# Seventeen Candidates Against a Cyanobacterial Carrier Domain

The target was a carrier domain-containing protein from Cyanophyceae, one of a family of small helical domains that ferry tethered intermediates between enzymes. The binder was a nanobody. Numbering runs sequentially along each chain, not by an antibody scheme.

Target: MKTQQQISQWIKTYLADILEVEPEKVDENYEFERFGLNSSAAVSLVGDLEEWLGFELSPSLFFEFNTIAQVSTYLAEMAQEENALENVA

Starting design: DVQLVESGGGLVQPGGSLRLSCAYSGSISSSQFVDWYRQAPGKERELVAGILSDSTDGADSTNYADSVKGRFTISRDSAKNTVYLQMNSLKPEDTAVYYCNAWVFGRGRASSYWGQGTQVTVSS

Co-folded model of the target and the binder:
Amino acid sequence: MKTQQQISQWIKTYLADILEVEPEKVDENYEFERFGLNSSAAVSLVGDLEEWLGFELSPSLFFEFNTIAQVSTYLAEMAQEENALENVA
Amino acid sequence: DVQLVESGGGLVQPGGSLRLSCAYSGSISSSQFVDWYRQAPGKERELVAGILSDSTDGADSTNYADSVKGRFTISRDSAKNTVYLQMNSLKPEDTAVYYCNAWVFGRGRASSYWGQGTQVTVSS
């Protein structure tokens, strides 16, 4: 399953492309509000991210959390839960 | 252009080993996100293993499906632009076409690229 570190790095790389900076310049603890991410870009990010993760995500995901670290922690927990459900079935 | 080429598949008996290779070229040579997937006949494609490589100090972060933990190992040789999947203690359930997948970021999107696959058959 994808780990918090892997998810954080993926989101950082995505935002770095939009911001035209190196991924190392994107701080996972920096509030999303400060990136100036518009709603169209947020929806695209969620869509591409759910394709990579392999499970559906809320379109409002990046409005529910303040930072990359918070989102990536949540998604890592979801990925573990999705894997556990598949193994039981 | 981004190209991924898998190799190393074949027919092997249960308990055997195979090493798959995914050679990548083009714009993905700087990519840090490479995954192995597999698809058995009549099944959905499933994630097997993934690797994220830190380009600064070369430390790798790996993840595995529970069904392959302890038997499969993903690794990367960045000098050769190749990701490997070492498959040990193979079982008939591991029979599938194995695909490598890389992600490229640009123009406000993330795009995935796939190889054509290599067949692994585990049968007595």

Every structure and every ranking described here came out of a computer model; none was measured in a laboratory.

## The starting design and how it sat

The nanobody leaned on the target's first helix, around Gln6, Gln9, Trp10 and Thr13, and reached across to Asp48, Glu51 and Trp52. In CDR1, Phe33 lay against Gln9, Trp10 and Trp52, while Asp35 formed a salt bridge with Lys2. In CDR2, Leu52 covered Gln6 and Gln9. CDR3 brought Trp103 and Phe105 to Trp10, and Arg109 formed a salt bridge with Asp48. Framework residues, including Asn63, added contacts near Met1 and Gln6. This was the first baseline.

## Phe33Ile/Gly50Leu

The first candidate changed two binder residues. Phe33 in CDR1 rested on the target's Gln9, Trp10 and Trp52; Gly50 in CDR2 had no lasting contact. The pair ranked far worse, and the baseline stood. The model could not place either new side chain with confidence. One plausible reason is that isoleucine lacks the flat aromatic ring that suited two tryptophans, though the bulkier Leu50 may share the blame.

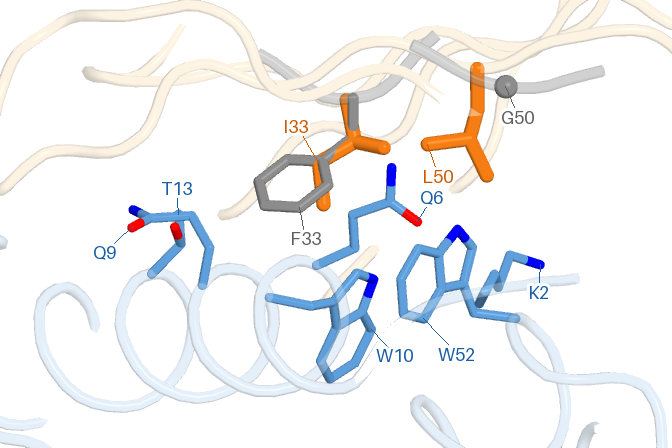
Close-up of Phe33Ile/Gly50Leu, with the old side chains gray, the new ones orange and the target's Lys2, Gln6, Gln9, Trp10, Thr13 and Trp52 blue. Dashes in these pictures mark polar contacts in a single prediction; a bond that most other predictions lack is treated as absent in the text.

## Thr56Arg/Trp103Gln

Next came a CDR2 swap and a CDR3 swap. Thr56 only grazed the target's Glu24, whereas Trp103 spread over Trp10, Glu51 and Trp52. This candidate ranked better and became the new baseline, carrying both swaps forward. Gln103 hydrogen-bonded to Trp10 and still lay against Trp52; Arg56 made no lasting contact. Binder Leu47 gained Lys2, while Ser61 and Asp66 each lost a hydrogen bond. Glutamine's polarity may have suited this mixed patch, but the two swaps were never separated.

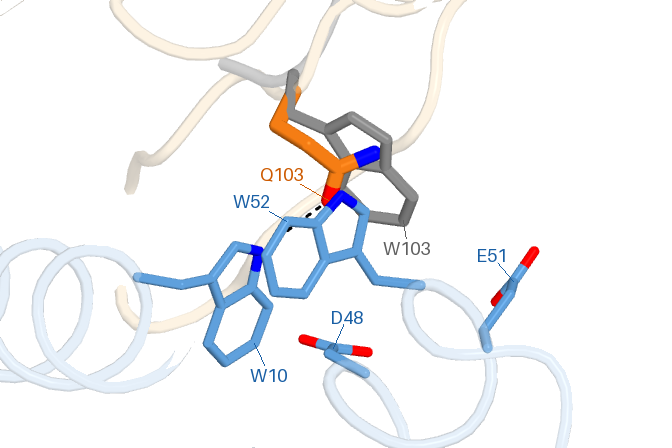
Close-up of Trp103Gln beside the target's Trp10, Asp48, Glu51 and Trp52.

## Phe33Gln/Asp35Thr

Both swaps fell in CDR1. In the new baseline, Phe33 touched the target's Gln9, Trp10, Thr13 and Trp52, and Asp35 held its salt bridge with Lys2. The candidate came out far behind in the prediction, so the baseline was kept. Neither replacement had a trustworthy position. Threonine carries no charge to pair with Lys2, and glutamine offers no aromatic surface; either loss could have contributed.

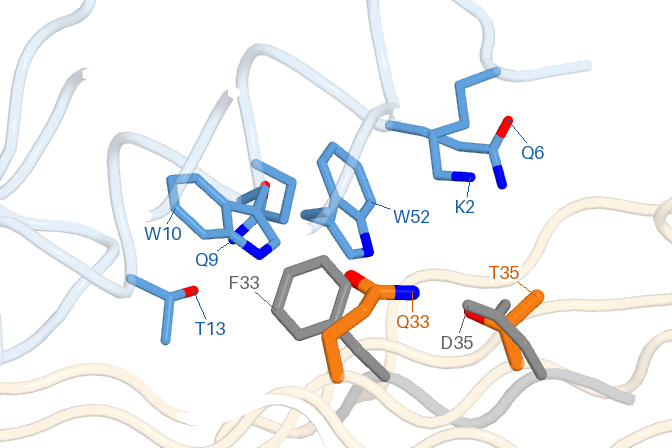
Close-up of Phe33Gln/Asp35Thr with the target's Lys2, Gln6, Gln9, Trp10, Thr13 and Trp52.

## Phe33Tyr/Ala110Ile

Here Phe33 kept an aromatic ring but gained a hydroxyl. Its partner, Ala110 in CDR3, nestled against the target's Trp10, Tyr14 and Asp48, and its backbone hydrogen-bonded to Asp48. The candidate ranked far lower, leaving the baseline in place. Again the model gave no reliable placement for the new residues. Both swaps added bulk, which may have been hard to fit, but the result cannot say which one mattered.

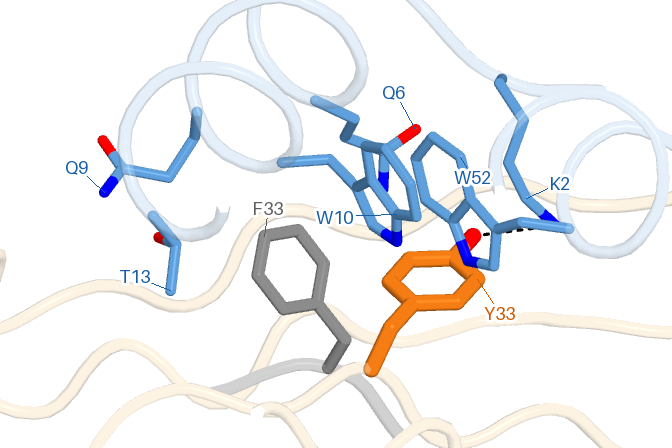
Close-up of Phe33Tyr with the target's Lys2, Gln6, Gln9, Trp10, Thr13 and Trp52.

## Asp35His/Phe105Ile

This candidate altered Asp35, the salt-bridge partner of the target's Lys2, and Phe105, which lay against Trp10, Thr13 and Tyr14 from CDR3. It ranked far worse than the baseline, which did not change. No confident contacts emerged for His35 or Ile105. Histidine cannot supply aspartate's negative charge, and isoleucine has no aromatic ring, so both halves of the pair gave something up.

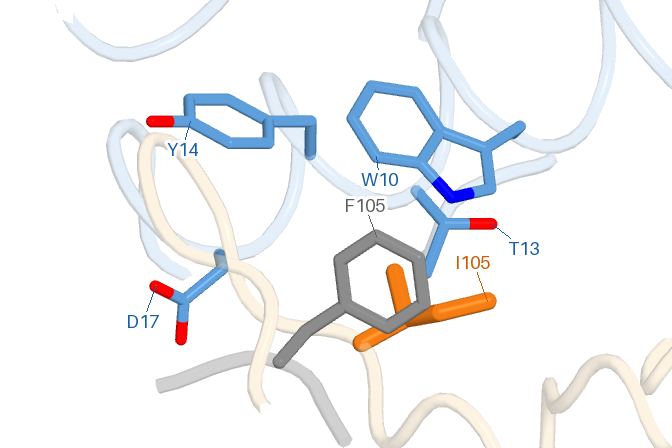
Close-up of Phe105Ile, laid onto the earlier design's pose, with the target's Trp10, Thr13, Tyr14 and Asp17.

## Phe33Ile/Leu52Lys

Phe33Ile returned, this time with a CDR2 swap at Leu52, which covered the target's Gln6 and Gln9. The result was far behind the baseline in the prediction, and neither swap was kept. The new side chains could not be positioned reliably. Lysine may have been a poor stand-in for leucine's greasy contact, while isoleucine once more removed an aromatic ring.

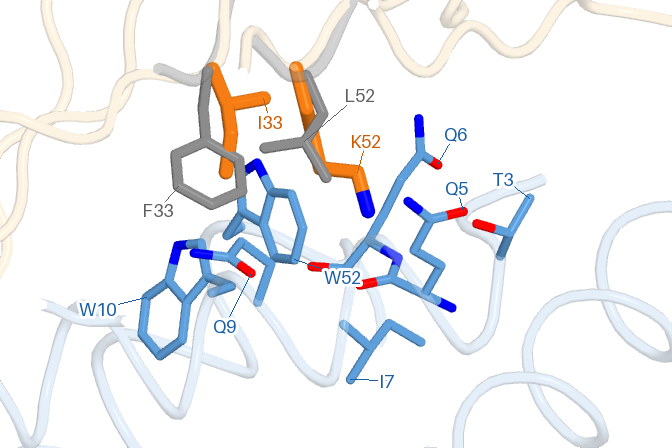
Close-up of Phe33Ile/Leu52Lys, laid onto the earlier design's pose, with the target's Thr3, Gln5, Gln6, Ile7, Gln9, Trp10 and Trp52.

## Asp54Leu/Ser55Thr

Two neighbors in CDR2 changed together, and neither Asp54 nor Ser55 had a lasting contact in the baseline. The candidate ranked about the same, so the baseline was retained. Leu54 brushed the target's Gln5 and Gln9, Thr55 brushed Glu24, and binder Ser61 picked up a hydrogen bond to Gln5. Such light touches may simply have been too weak to shift the ranking.

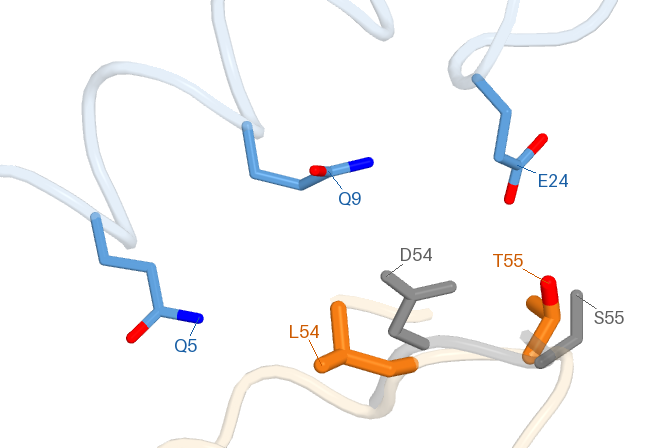
Close-up of Asp54Leu/Ser55Thr with the target's Gln5, Gln9 and Glu24.

## Gln32Asn/Gly106Phe

Gln32 in CDR1 made slight contact with the target's Gln9, Thr13 and Pro23, and Gly106 in CDR3 came close to Asp17. Swapping both gave a candidate that ranked far lower, and the baseline held. Neither Asn32 nor Phe106 settled into a dependable pose. Replacing glycine with a large ring beside the target may have caused crowding, although the shorter Asn32 could also have played a part.

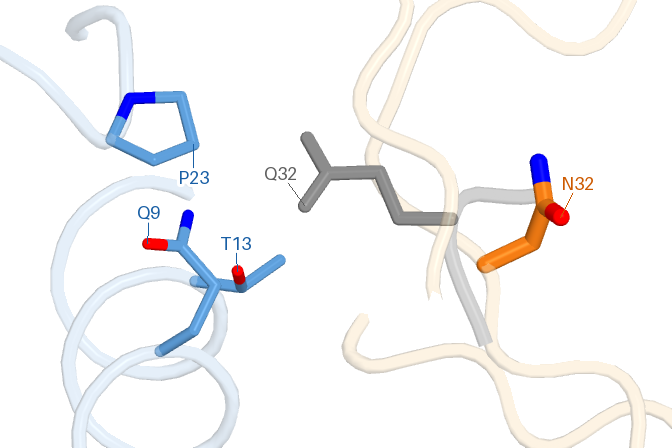
Close-up of Gln32Asn, laid onto the earlier design's pose, with the target's Gln9, Thr13 and Pro23.

## Asp35Tyr/Arg109Ile

These swaps addressed two salt bridges at once: binder Asp35 with the target's Lys2, and binder Arg109 with Asp48. The candidate ranked far worse, and the baseline went on unchanged. No confident arrangement was found for either replacement. Tyrosine and isoleucine are both uncharged here, so the likely cost was the loss of both charge pairs.

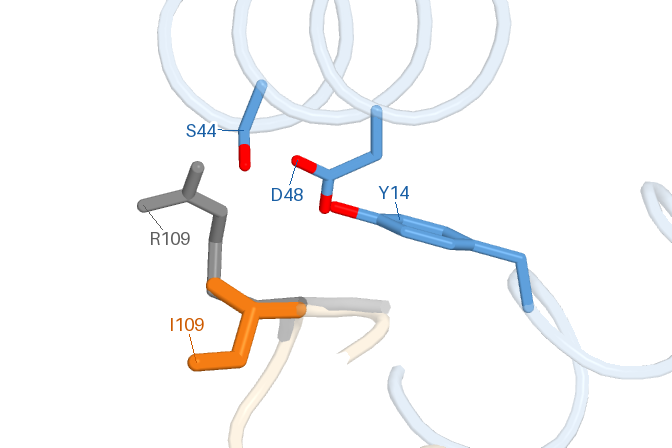
Close-up of Arg109Ile with the target's Tyr14, Ser44 and Asp48.

## Arg56His/Arg109Trp

Arg56, carried in the baseline without a lasting contact, became histidine, while Arg109 gave up its salt bridge with the target's Asp48 for tryptophan. In the prediction this came out far behind, and the baseline remained. His56 did gain a hydrogen bond and packing at Glu24, but Trp109 only skimmed Tyr14 and Asp48, and binder Leu47 let go of Lys2. The missing charge pair is a reasonable suspect, since tryptophan cannot replace it.

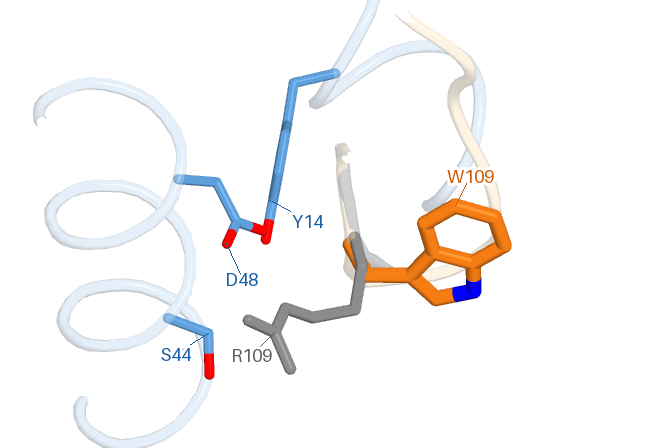
Close-up of Arg109Trp with the target's Tyr14, Ser44 and Asp48.

## Leu52Asn/Asp54Asn

Leu52 covered the target's Gln6 and Gln9; Asp54 still had no steady partner. With asparagine at both positions, the candidate ranked level with the baseline, which was not replaced. Asn52 hydrogen-bonded to Gln6, and Asn54 just reached Glu24. Binder Ser55 and Ser61 added hydrogen bonds to Glu24 and Gln6, the latter through Ser61's backbone. These polar contacts may have offset the lost greasy surface.

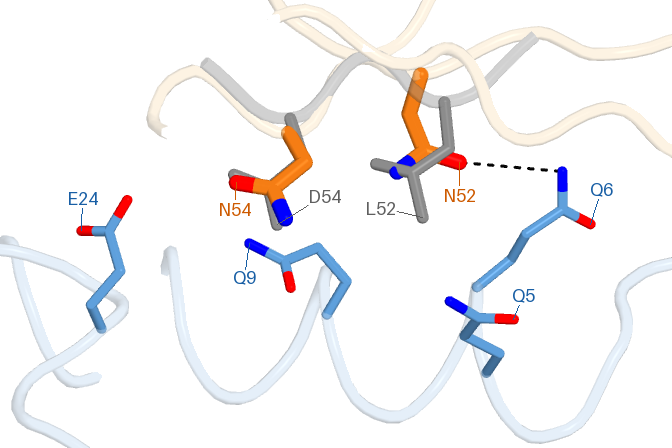
Close-up of Leu52Asn/Asp54Asn with the target's Gln5, Gln6, Gln9 and Glu24.

## Gln103Phe/Phe105Pro

In CDR3, Gln103 hydrogen-bonded to the target's Trp10 and lay against Trp52, and Phe105 touched Trp10, Thr13 and Tyr14. This double swap ranked far worse, so the baseline survived. The model had no confident home for Phe103 or Pro105. Proline brings no aromatic ring and stiffens the loop, a plausible cause, but Phe103 also gave up glutamine's polar group.

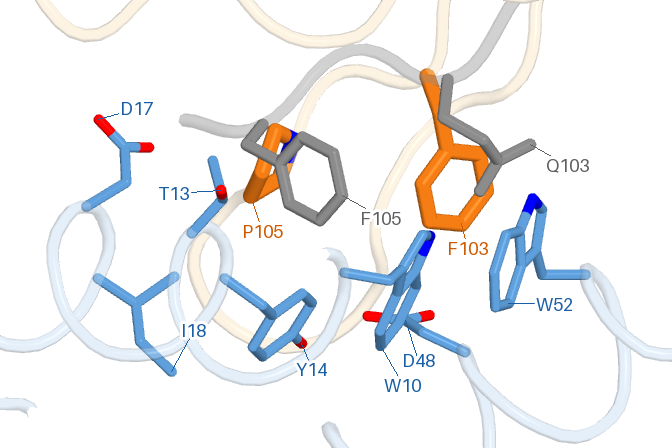
Close-up of Gln103Phe/Phe105Pro with the target's Trp10, Thr13, Tyr14, Asp17, Ile18, Asp48 and Trp52.

## Ser31Tyr/Leu52Phe

Ser31 in CDR1 had no lasting contact, and Leu52 again covered the target's Gln6 and Gln9. This candidate came out ahead in the prediction, and both swaps entered the new baseline. Phe52 reached Gln5 as well as Gln6 and Gln9, while Tyr31 itself found no steady partner. Binder Asp35, Tyr37 and Asp54 gained hydrogen bonds to Gln6, Lys2 and Gln5, although Asn63 lost its packing on Gln6. Phenylalanine's larger surface probably helped, but Tyr31's share is unknown.

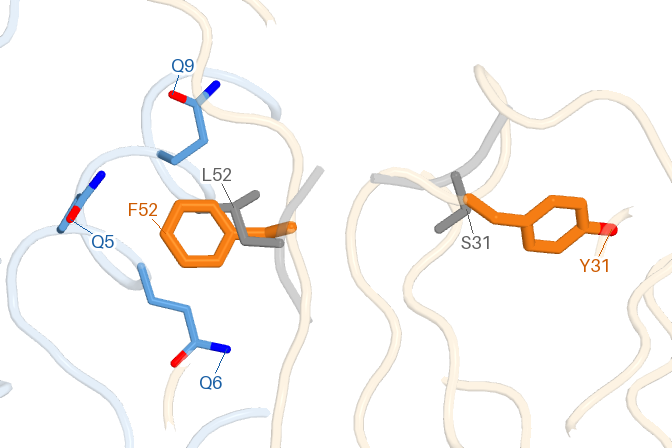
Close-up of Ser31Tyr/Leu52Phe with the target's Gln5, Gln6 and Gln9.

## Phe52Trp/Phe105Pro

Two aromatic residues were swapped: Phe52, on the target's Gln5, Gln6 and Gln9, and Phe105, on Trp10, Thr13 and Tyr14. The candidate ranked far lower than the baseline, which stayed. Trp52 kept all three glutamines, but Pro105 touched only Thr13 and Asp17. Binder Tyr31 gained contacts with Gln9, Pro23 and Glu24, while Asp35 lost both Lys2 and Gln6. The lost ring at 105 and the lost charge pair are likely contributors.

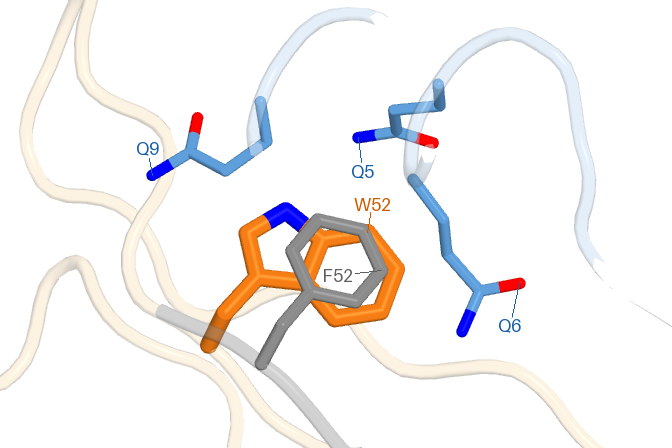
Close-up of Phe52Trp with the target's Gln5, Gln6 and Gln9.

## Gln103Phe/Arg107Lys

Gln103 still hydrogen-bonded to the target's Trp10 and rested on Trp52; Arg107 held Asp17 through its backbone. The candidate ranked worse, and the baseline was not updated. Phe103 covered Trp10, Glu51 and Trp52, and Lys107 kept the backbone bond. Elsewhere, binder Phe33 lost Thr13, Asp35 lost Gln6 and Tyr37 lost Lys2. Extra surface at 103 evidently did not compensate; losing glutamine's polar group may be part of the reason.

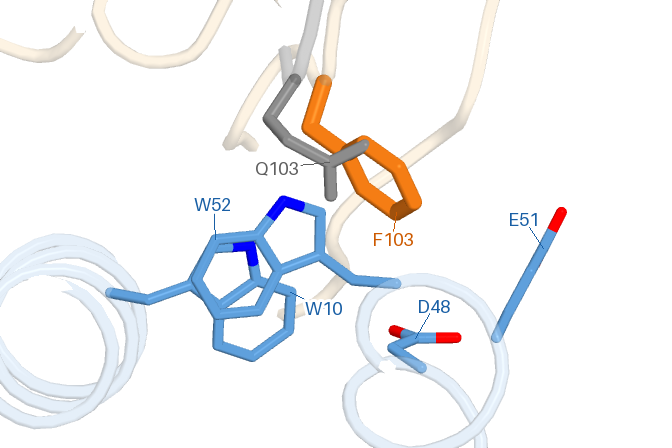
Close-up of Gln103Phe with the target's Trp10, Asp48, Glu51 and Trp52.

## Asp54Ser/Arg109Asp

By now Asp54 hydrogen-bonded to the target's Gln5, and Arg109 kept its salt bridge with Asp48. The candidate ranked far worse, leaving the baseline as it was. Neither new residue could be placed with confidence. Asp109 would put a negative charge near the negative Asp48, so repulsion is a natural suspicion, with Ser54's effect unresolved.

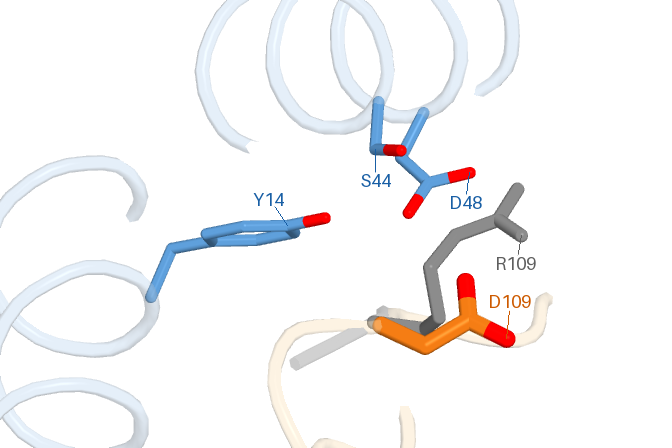
Close-up of Arg109Asp with the target's Tyr14, Ser44 and Asp48.

## Asp35Pro/Phe52Ile

Asp35 paired with the target's Lys2 and hydrogen-bonded to Gln6 and Trp52; Phe52 covered Gln5, Gln6 and Gln9. This candidate fell far behind in the prediction, and the baseline was again retained. No reliable contacts appeared for Pro35 or Ile52. Proline cannot replace aspartate's charge, and isoleucine offers less surface than phenylalanine, so both swaps may have hurt.

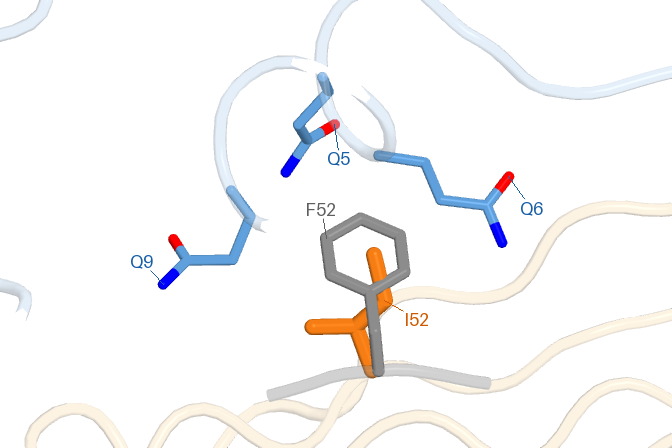
Close-up of Phe52Ile, laid onto the earlier design's pose, with the target's Gln5, Gln6 and Gln9.

## The design that finished on top

The overall best was the baseline carrying Ser31Tyr, Leu52Phe, Thr56Arg and Trp103Gln. It ranked far better than the starting design, with moderate confidence in its predicted interface.

Final design: DVQLVESGGGLVQPGGSLRLSCAYSGSISSYQFVDWYRQAPGKERELVAGIFSDSRDGADSTNYADSVKGRFTISRDSAKNTVYLQMNSLKPEDTAVYYCNAQVFGRGRASSYWGQGTQVTVSS

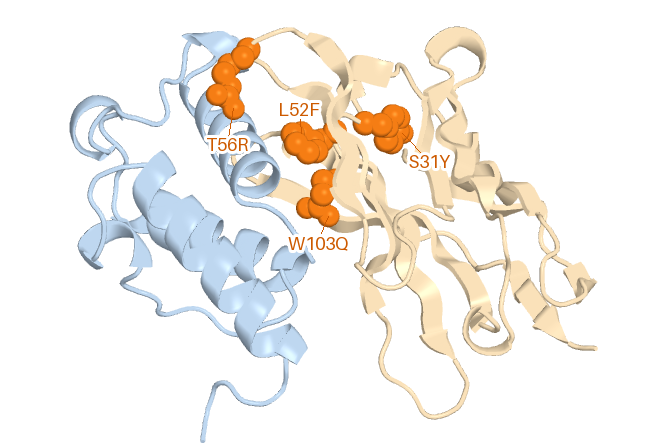
The whole final complex, with the target pale blue, the binder pale orange and the side chains that differ from the start as orange spheres.

## What this target wants from a binder

The predictions favor an aromatic anchor in CDR1 and another in CDR3. Phe33 and Phe105 sat around the target's Trp10, and every candidate that replaced either one ranked far worse. Even tyrosine at 33 failed to hold its rank, but all these swaps had partners, so the penalty cannot be assigned to one position.

They also favor opposite charges at two points: a negative Asp35 for Lys2 and a positive Arg109 for Asp48. Uncharged replacements at both positions, and a reversed charge at 109, accompanied large drops, again always in pairs.

At 52, over Gln5, Gln6 and Gln9, phenylalanine was in the best design. Asparagine with Asp54Asn held level with the leucine baseline, so a polar side chain may be tolerated. Lysine, isoleucine and tryptophan appeared only in poorly ranked pairs. At 103, glutamine is favored over the larger aromatics: tryptophan preceded a gain, and phenylalanine appeared in two losing pairs.

What to avoid, with the same caution, is bulk at Gly106 or Ala110, where the one candidate testing each ranked far lower. Position 54 looked more forgiving, at least before it gained its bond to Gln5. Testing these swaps singly would show which residues truly carry the predicted interface.